Designing a minibinder against GldH

The target was GldH, a gliding motility lipoprotein from Bacteroidales. Its site comprised a β-strand, the adjoining sheet face and the N-terminus. The 66-residue binder paired its own strand with the target's and laid its third helix across the sheet. Structures and outcomes were computed rather than measured, so every statement about binding is a prediction.

Target sequence: MPDEGWMENTPISFAPEYGDSTITYDITFSVRHSASYSYGNLNLVLDFIAADGNVDRKNLNFAISDEFGNFKGGGFGDYYQRSQLVVSDVKPDDVSKIVVWPAMTGCKTLTGIHNLGITITPHRK

Starting binder: MSRAERELEEILRKIKNHQIIIAMRGREALSTEELVDLLRRPDITEEEEREIRETLLAWAEELEAQ

Co-folded model of the target and the binder:
Amino acid sequence: MPDEGWMENTPISFAPEYGDSTITYDITFSVRHSASYSYGNLNLVLDFIAADGNVDRKNLNFAISDEFGNFKGGGFGDYYQRSQLVVSDVKPDDVSKIVVWPAMTGCKTLTGIHNLGITITPHRK
Amino acid sequence: MSRAERELEEILRKIKNHQIIIAMRGREALSTEELVDLLRRPDITEEEEREIRETLLAWAEELEAQ
């Protein structure tokens, strides 16, 4: 994450490494933000890039605060965390890279986002 | 083993069936294995150690709650 804030034209990239190419996976996206985060939500654009170069673009929205202005995530340390399952039952070759941009209309530099993360879990029926 | 080592072992046990990749402040996205490697460097600062441990713990707690 950039130290001076997350600029609208600066993506963050994730490169999953799948231990077993013969199974499918679920992918969860997480945000960890400070108390200084000023919006009630977080909008993101995610590009899921396949091994063959095919791009599947998704919009992701996190509700950060409730209607009373209280942060919705679980507090831990100085930060709050929100997580969403973004894709399930995907083959490794369908998602070899994930690229993420902030998508807050009218916001050139987004402050208060401390971490982004992905969690990749073997899909279980 | 020390308290710090026991706490790290518990975190790693909670996340062992997942791959976690985290974009840390001032760093590119790093896997859990890469973050643990940083924790075990003799030149790690107290601030870096605290930041990595708190981050790993936050993900472990999230996974346990599911």
């Amino acid at each position: 994450m950039p130290d001076e804030g997350w600029m609208e034209n600066t993506p963050i990239s994730f490169a999953p490494e799948y231990g077993d190419s013969t199974i499918t996976y679920d992918i969860t996206f997480s945000v960890r933000h400070s108390a200084s985060y000023s919006y009630g939500n977080l909008n993101l654009v995610l590009d899921f890039i396949a091994a063959d170069g095919n791009v599947d673009r998704k919009n992701l929205n996190f509700a950060i605060s409730d209607e009373f202005g209280n942060f919705k995530g679980g507090g831990f340390g100085d930060y709050y965390q929100r997580s969403q399952l973004v894709v399930s039952d995907v083959k490794p070759d369908d998602v070899s890279k994930i690229v993420v941009w902030p998508a807050m209309t009218g916001c050139k530099t987004l402050t208060g986002i401390h971490n982004l993360g992905i969690t990749i879990t073997p899909h279980r029926k | 083993m020390s308290r710090a080592e026991r706490e790290l072992e518990e975190i790693l046990r909670k996340i062992k069936n997942h791959q976690i990749i985290i974009a840390m402040r001032g760093r590119e996205a790093l896997s859990t294995e890469e973050l643990v490697d940083l924790l075990r460097r003799p030149d790690i600062t107290e601030e870096e150690e605290r930041e990595i441990r708190e981050t790993l713990l936050a993900w472990a707690e999230e996974l346990e709650a599911q």

Every edit was to the binder, and residues in three-letter form are the target's unless marked otherwise.

1. The first mutant changed isoleucine 20 to valine, on the strand against Thr119, and glutamate 51 to aspartate, on the helix against His114. It ranked higher and became the best design so far. Valine still touched Thr119, and aspartate kept the His114 hydrogen bond, suggesting that shorter side chains sufficed.

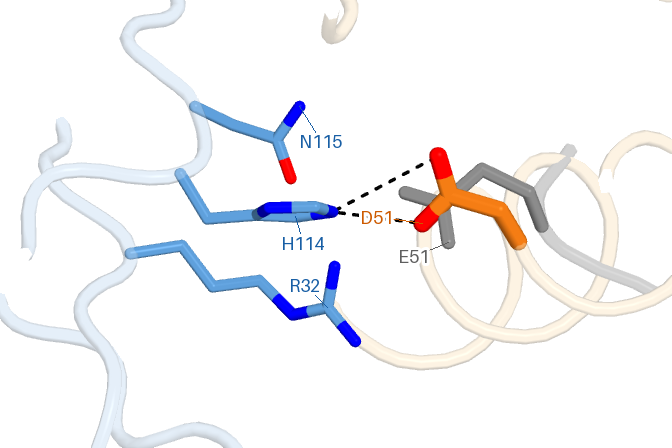
Glutamate 51 to aspartate near Arg32, His114 and Asn115, with the old side chain gray, the new orange and target residues blue. Dashes in these pictures mark polar contacts in a single prediction; the text goes by what most predictions agree on, which may be fewer bonds.

2. Glutamine 19 to asparagine shortened a strand residue touching Glu17 and Ile120, while tryptophan 59 to glutamine replaced a helix residue covering Ser30, Arg32, Gln81, Asn115 and Gly117. Predicted binding was much weaker. Both positions lost their packing, and glutamine's hydrogen bonds to Ser30 and Thr119 probably could not replace the broad ring.

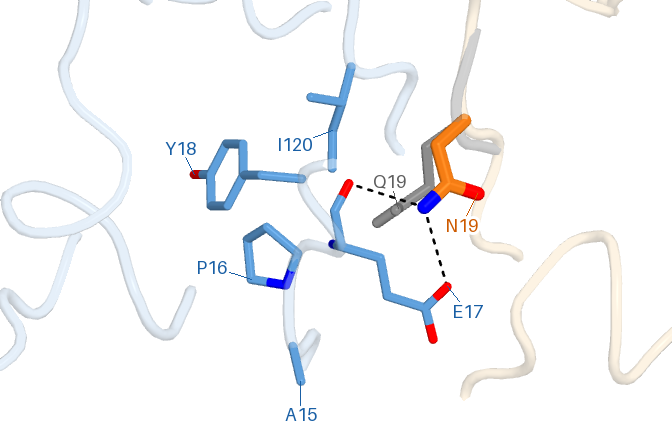
Glutamine 19 to asparagine near Glu17 and Ile120.

3. Isoleucine 21 to phenylalanine, against Phe14 and Ile118, came with glycine 26 to isoleucine, in the loop bonded to Met1 and Asp3, and leucine 57 to phenylalanine, against Phe76. The mutant ranked far lower. Phenylalanine 21 reached more residues, but position 26 lost its backbone bonds and position 57 left Phe76. The loop may have needed glycine's flexibility.

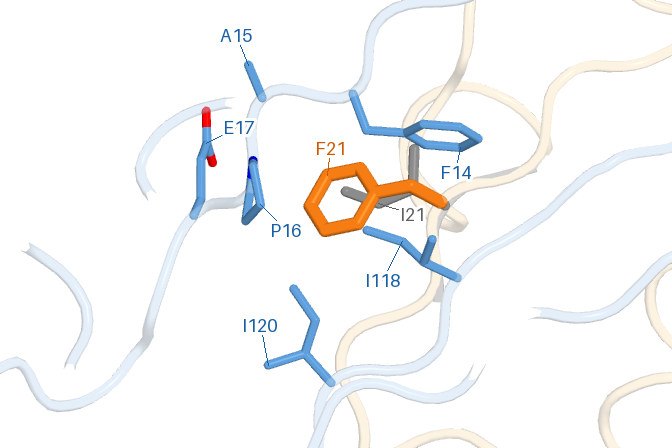
Isoleucine 21 to phenylalanine near Phe14, Pro16 and Ile118.

4. This mutant combined isoleucine 21 to valine, leucine 57 to phenylalanine and alanine 58 to lysine, where alanine had grazed Arg32 and Gln81. It came out far behind in the prediction. Positions 21 and 57 kept their partners, and lysine reached Gln81 and the Gly74 backbone. Its positive charge may have suited Arg32 poorly.

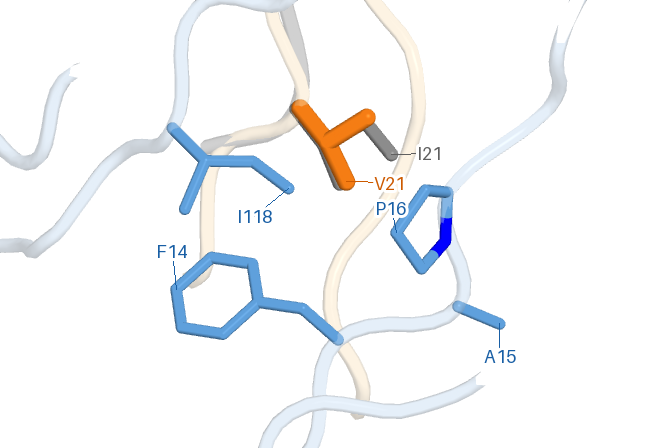
Isoleucine 21 to valine near Phe14 and Ile118.

5. Alanine 23 to proline altered a strand residue touching Met1 and backbone-bonded to Asn115 and Leu116. With it came glutamate 54 to alanine, near Arg32 and Phe76, and leucine 63 to phenylalanine, against Thr119. The mutant ranked much lower, with no reliable binding arrangement. Proline lacks a backbone NH and plausibly disrupted strand pairing.

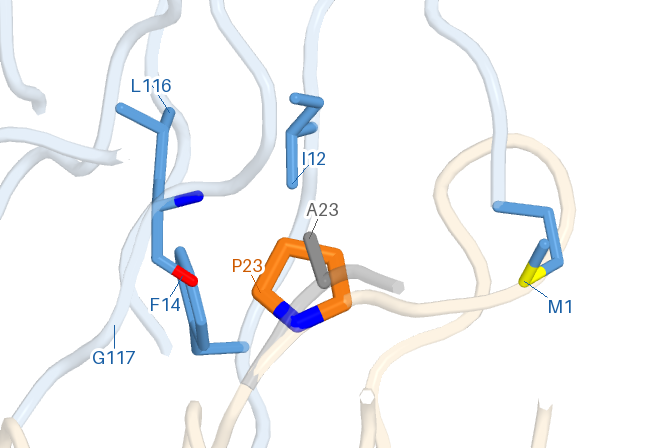
Alanine 23 to proline near Met1, Phe14 and Leu116.

6. Alanine 23 to serine joined threonine 55 to histidine, where threonine had hydrogen-bonded to Arg32 and Asn115, and leucine 57 to methionine, against Phe76. The mutant was predicted to bind much more weakly. Serine added a bond to Leu116, but histidine lost the one to Arg32, and the binder's loop released Met1 and Asp3, which may have mattered more.

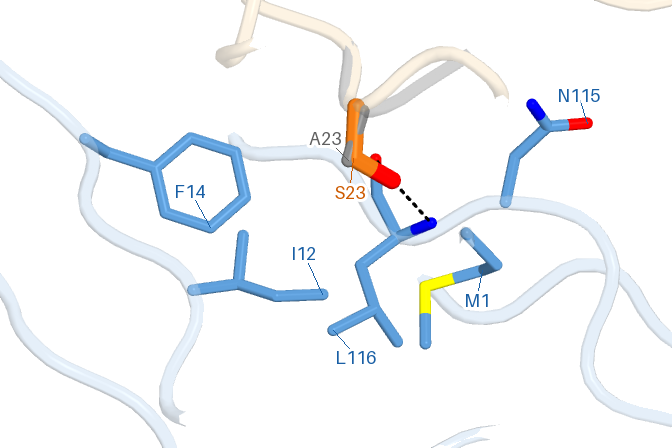
Alanine 23 to serine near Met1, Ile12 and Leu116.

7. The edits were histidine 18 to phenylalanine, against Thr119 and Thr121, alanine 23 to histidine, beside Met1, and glutamate 54 to methionine, near Phe76. The design ranked far lower. Phenylalanine could not keep the Thr121 hydrogen bond. Histidine 23 met Ile12 and Phe14, and its bulk perhaps displaced Met1, which lost bonds to the binder's loop.

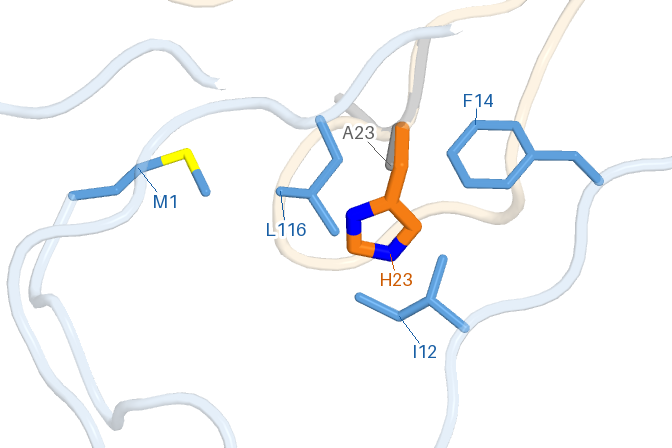
Alanine 23 to histidine near Met1, Ile12 and Phe14.

8. Glutamine 19 to asparagine, beside Glu17 and Ile120, was paired with glutamate 62 to aspartate, where glutamate had hydrogen-bonded to Gln81 and Ser83. The pair came out behind in the prediction. Asparagine kept its contacts, while aspartate bonded only to Ser83, possibly a small cost of shorter reach.

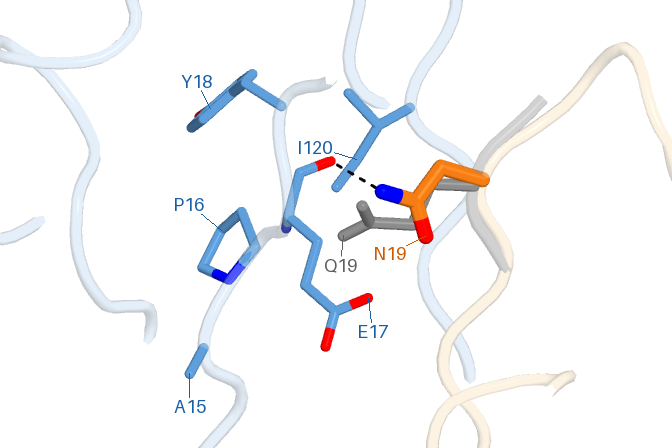
Glutamine 19 to asparagine near Pro16, Glu17 and Ile120.

9. Arginine 25 to proline replaced a loop residue that touched His114 and formed a salt bridge with Asp3. It came with leucine 57 to arginine, against Phe76, and glutamate 62 to aspartate. Predicted to bind more tightly, this became the best design so far. Proline still touched His114, arginine lay against Phe76, and binder Ala58 settled onto Arg32. A stiffer loop may have outweighed the lost salt bridge.

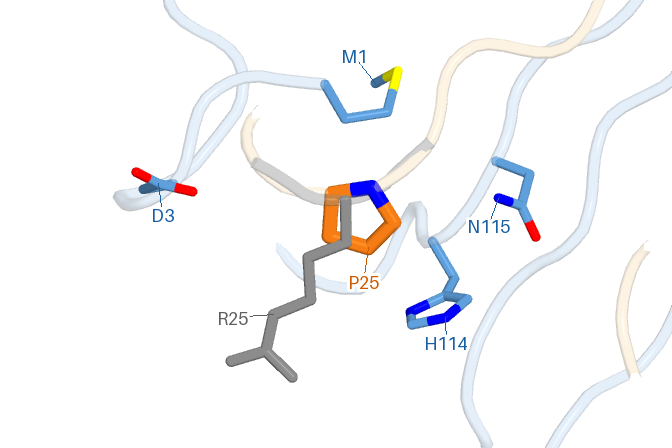
Arginine 25 to proline near Asp3 and His114.

10. Glutamine 19 to asparagine and tryptophan 59 to glutamine were retried on the updated design, where tryptophan also touched Leu116. The mutant ranked far lower. Glutamine 59 retained only a hydrogen bond to Ser30, probably leaving the sheet poorly covered.

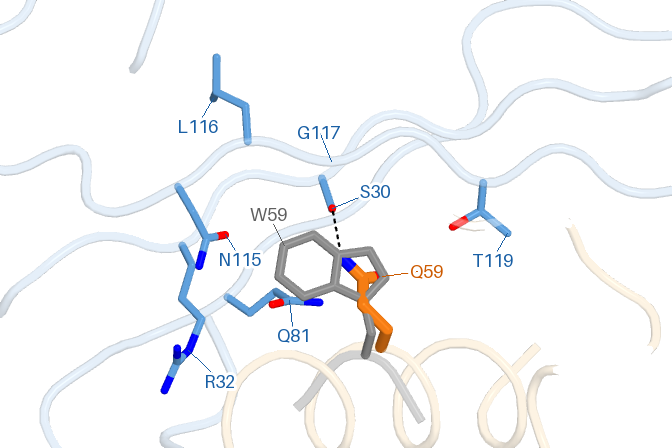
Tryptophan 59 to glutamine near Ser30, Arg32 and Gln81.

11. Glutamine 19 to asparagine accompanied arginine 53 to isoleucine, at a helix position without steady target contact. Predicted binding was weaker. Asparagine kept its partners, but binder Glu33 approached the target's Glu17, so repulsion between like charges may have contributed.

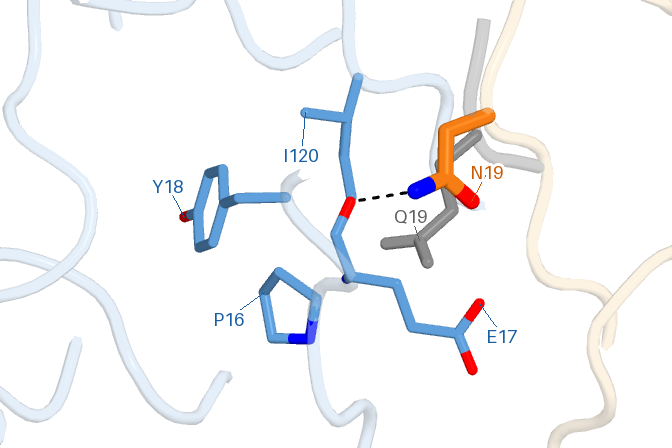
Glutamine 19 to asparagine near Glu17, Tyr18 and Ile120.

12. Asparagine 17 to glycine, in a loop grazing Pro122, joined glutamine 19 to asparagine and aspartate 37 to alanine, away from the interface. The ranking was essentially unchanged, and the edits were not kept. Position 19 lost packing but retained its hydrogen bonds, which apparently sufficed here.

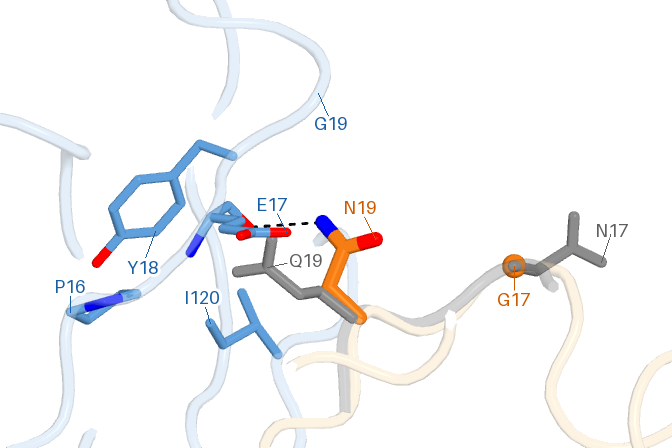
Glutamine 19 to asparagine and asparagine 17 to glycine near Glu17 and Ile120.

13. Threonine 55 to isoleucine replaced a hydrogen-bond partner of Arg32, and arginine 57 to alanine shortened the residue against Phe76. The mutant ranked lower. Alanine still touched Phe76, but isoleucine, lacking a hydroxyl, only packed against Asn115. Losing the Arg32 bond and contacts with Met1 probably hurt.

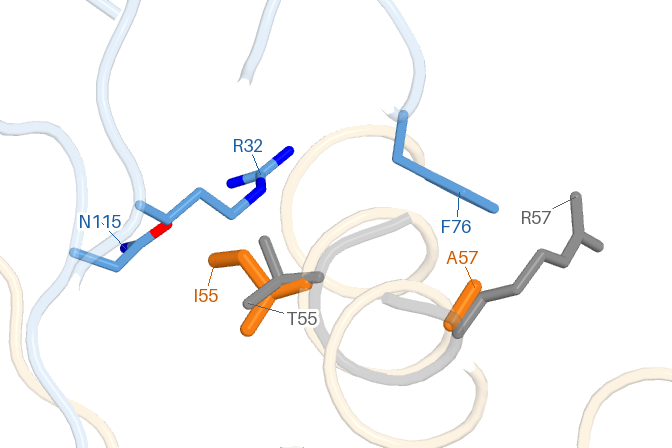
Threonine 55 to isoleucine and arginine 57 to alanine near Arg32, Phe76 and Asn115.

14. Proline 25 to leucine, against His114, came with arginine 57 to lysine, against Phe76. This mutant came out behind in the prediction. Lysine stayed on Phe76, but leucine moved to Pro2 and the loop lost bonds to Met1 and Asp3, consistent with proline having helped hold its shape.

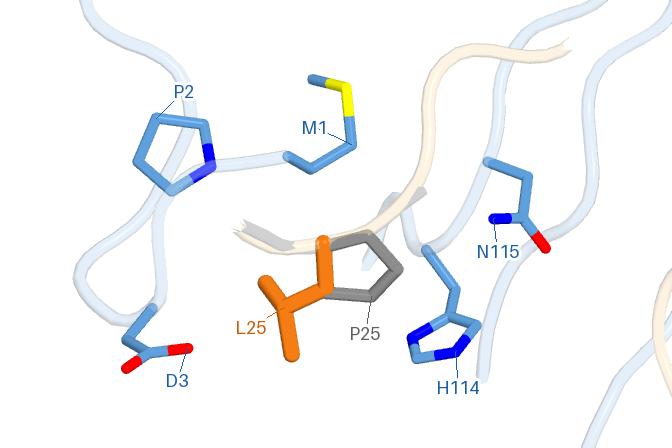
Proline 25 to leucine near Pro2, Asp3 and His114.

15. Glutamine 19 to asparagine was combined with leucine 63 to isoleucine, where leucine now only brushed Thr119. Predicted binding was about level, and neither edit was kept. Asparagine preserved its contacts and isoleucine packed against Thr119, so both conservative edits seemed tolerable.

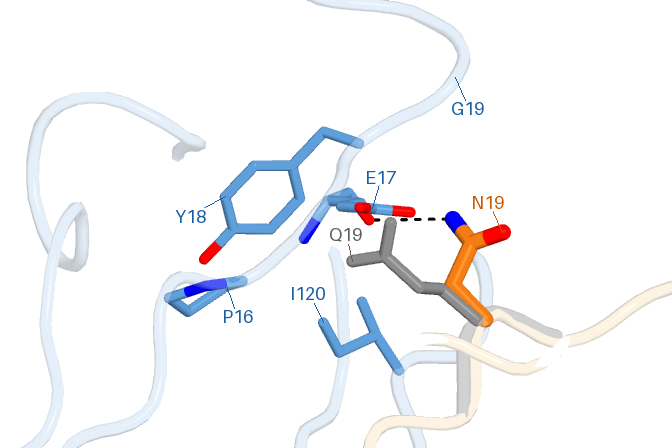
Glutamine 19 to asparagine near Pro16, Glu17 and Ile120.

16. Glutamine 19 to asparagine and tryptophan 59 to glutamine returned with glutamate 28 to proline, at a loop position without steady target contact. The mutant was predicted to bind far more weakly. Glutamine 59 bonded to Ser30 and Gln81 but lost the ring's packing. Since asparagine 19 had been tolerated elsewhere, removing tryptophan was the likelier cause.

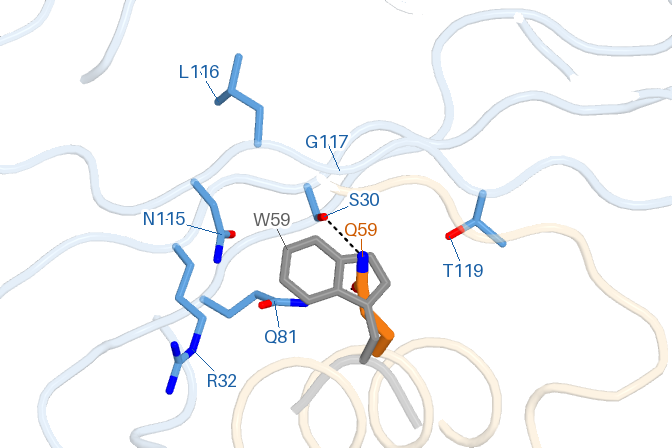
Tryptophan 59 to glutamine near Ser30, Gln81 and Asn115.

17. Asparagine 17 to leucine, near Pro122, was paired with glutamate 54 to aspartate, against Phe76. The design ranked lower. Leucine made no steady contact and aspartate still touched Phe76, so the contacts offered little explanation.

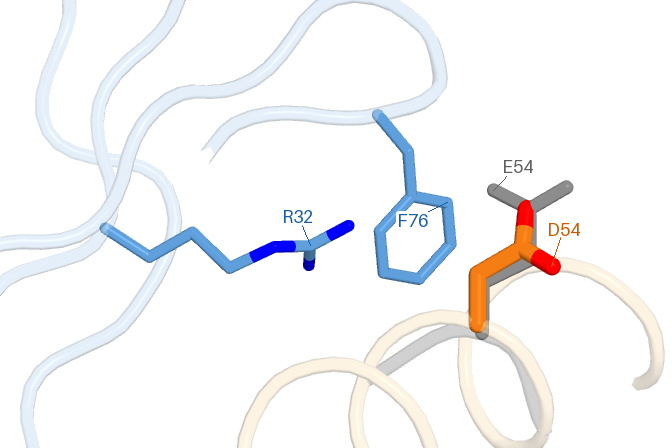
Glutamate 54 to aspartate near Arg32 and Phe76.

18. This mutant carried alanine 23 to histidine, beside Met1, aspartate 51 to tyrosine, at His114, and alanine 58 to methionine, against Arg32. It came out far behind in the prediction. Tyrosine added a bond to Asn115 and methionine packed widely around Phe76 and Gln81, but the loop lost bonds to Met1 and Asp3, perhaps through crowding.

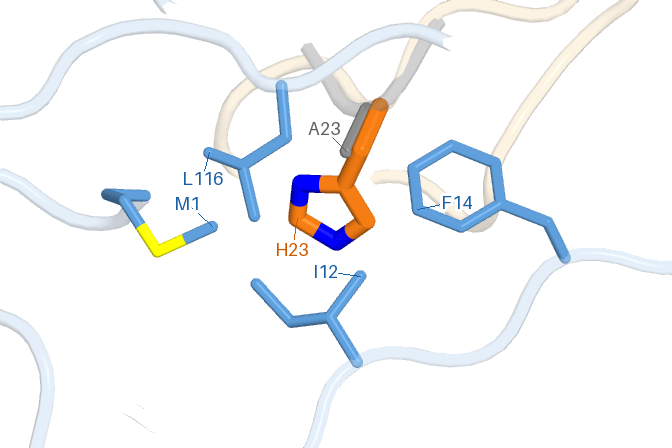
Alanine 23 to histidine near Met1, Ile12 and Phe14.

19. Asparagine 17 to phenylalanine, near Pro122, joined isoleucine 22 to glutamate, on the strand against Asn115, and alanine 58 to proline, against Arg32. The mutant ranked far lower and could not be placed reliably on the target. Proline may have broken the helix, or glutamate may have put a charge in a nonpolar spot.

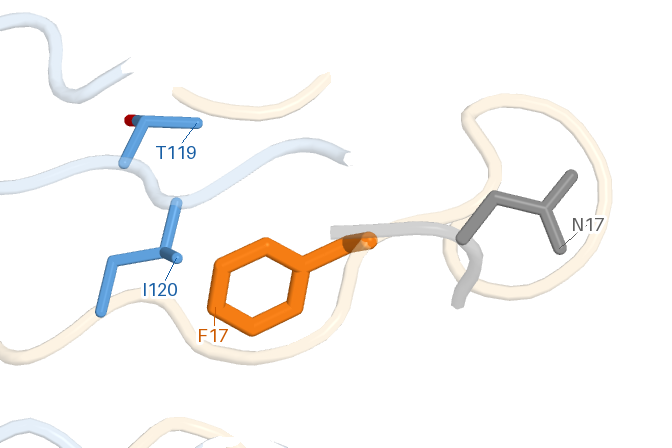
Asparagine 17 to phenylalanine near Thr119 and Ile120.

The best design overall was mutant 9, which ranked higher than the start and had a confidently predicted interface. It carried binder residues Val20, Pro25, Asp51, Arg57 and Asp62.

Final binder: MSRAERELEEILRKIKNHQVIIAMPGREALSTEELVDLLRRPDITEEEERDIRETLRAWAEDLEAQ

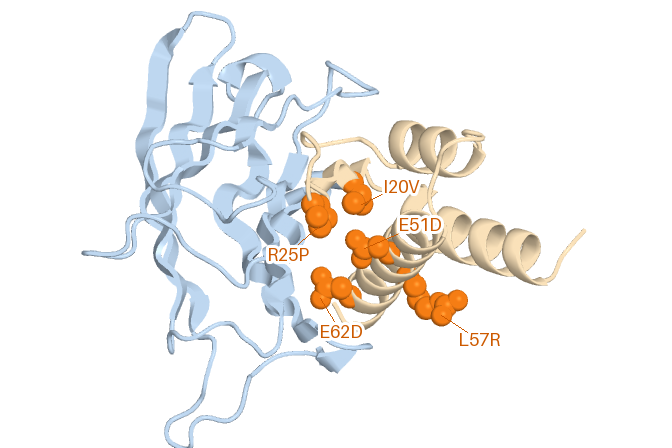
The final complex, with the target pale blue, the binder pale orange and changed side chains as orange spheres.

Because edits always came in groups, individual preferences remain inferences. The predictions favored a binder strand pairing with Leu116, Ile118 and Ile120, with nonpolar side chains at binder positions 20 to 22 and a small alanine at 23. Before the strand, binder His18 supplied a hydrogen bond to Thr121. After it, binder Pro25 and Gly26 suited a loop holding Met1 and Asp3.

On the binder's helix, the predictions favored tryptophan at 59 to cover the sheet, alanine at 58, threonine at 55 for Arg32, and aspartates at 51 and 62 for His114 and Ser83. Position 57 accepted arginine against Phe76, and positions 19 and 63 tolerated conservative edits. The predictions argued against trading the tryptophan for a smaller polar residue, adding bulk at 23, 26 or 58, and placing proline within the strand or helix.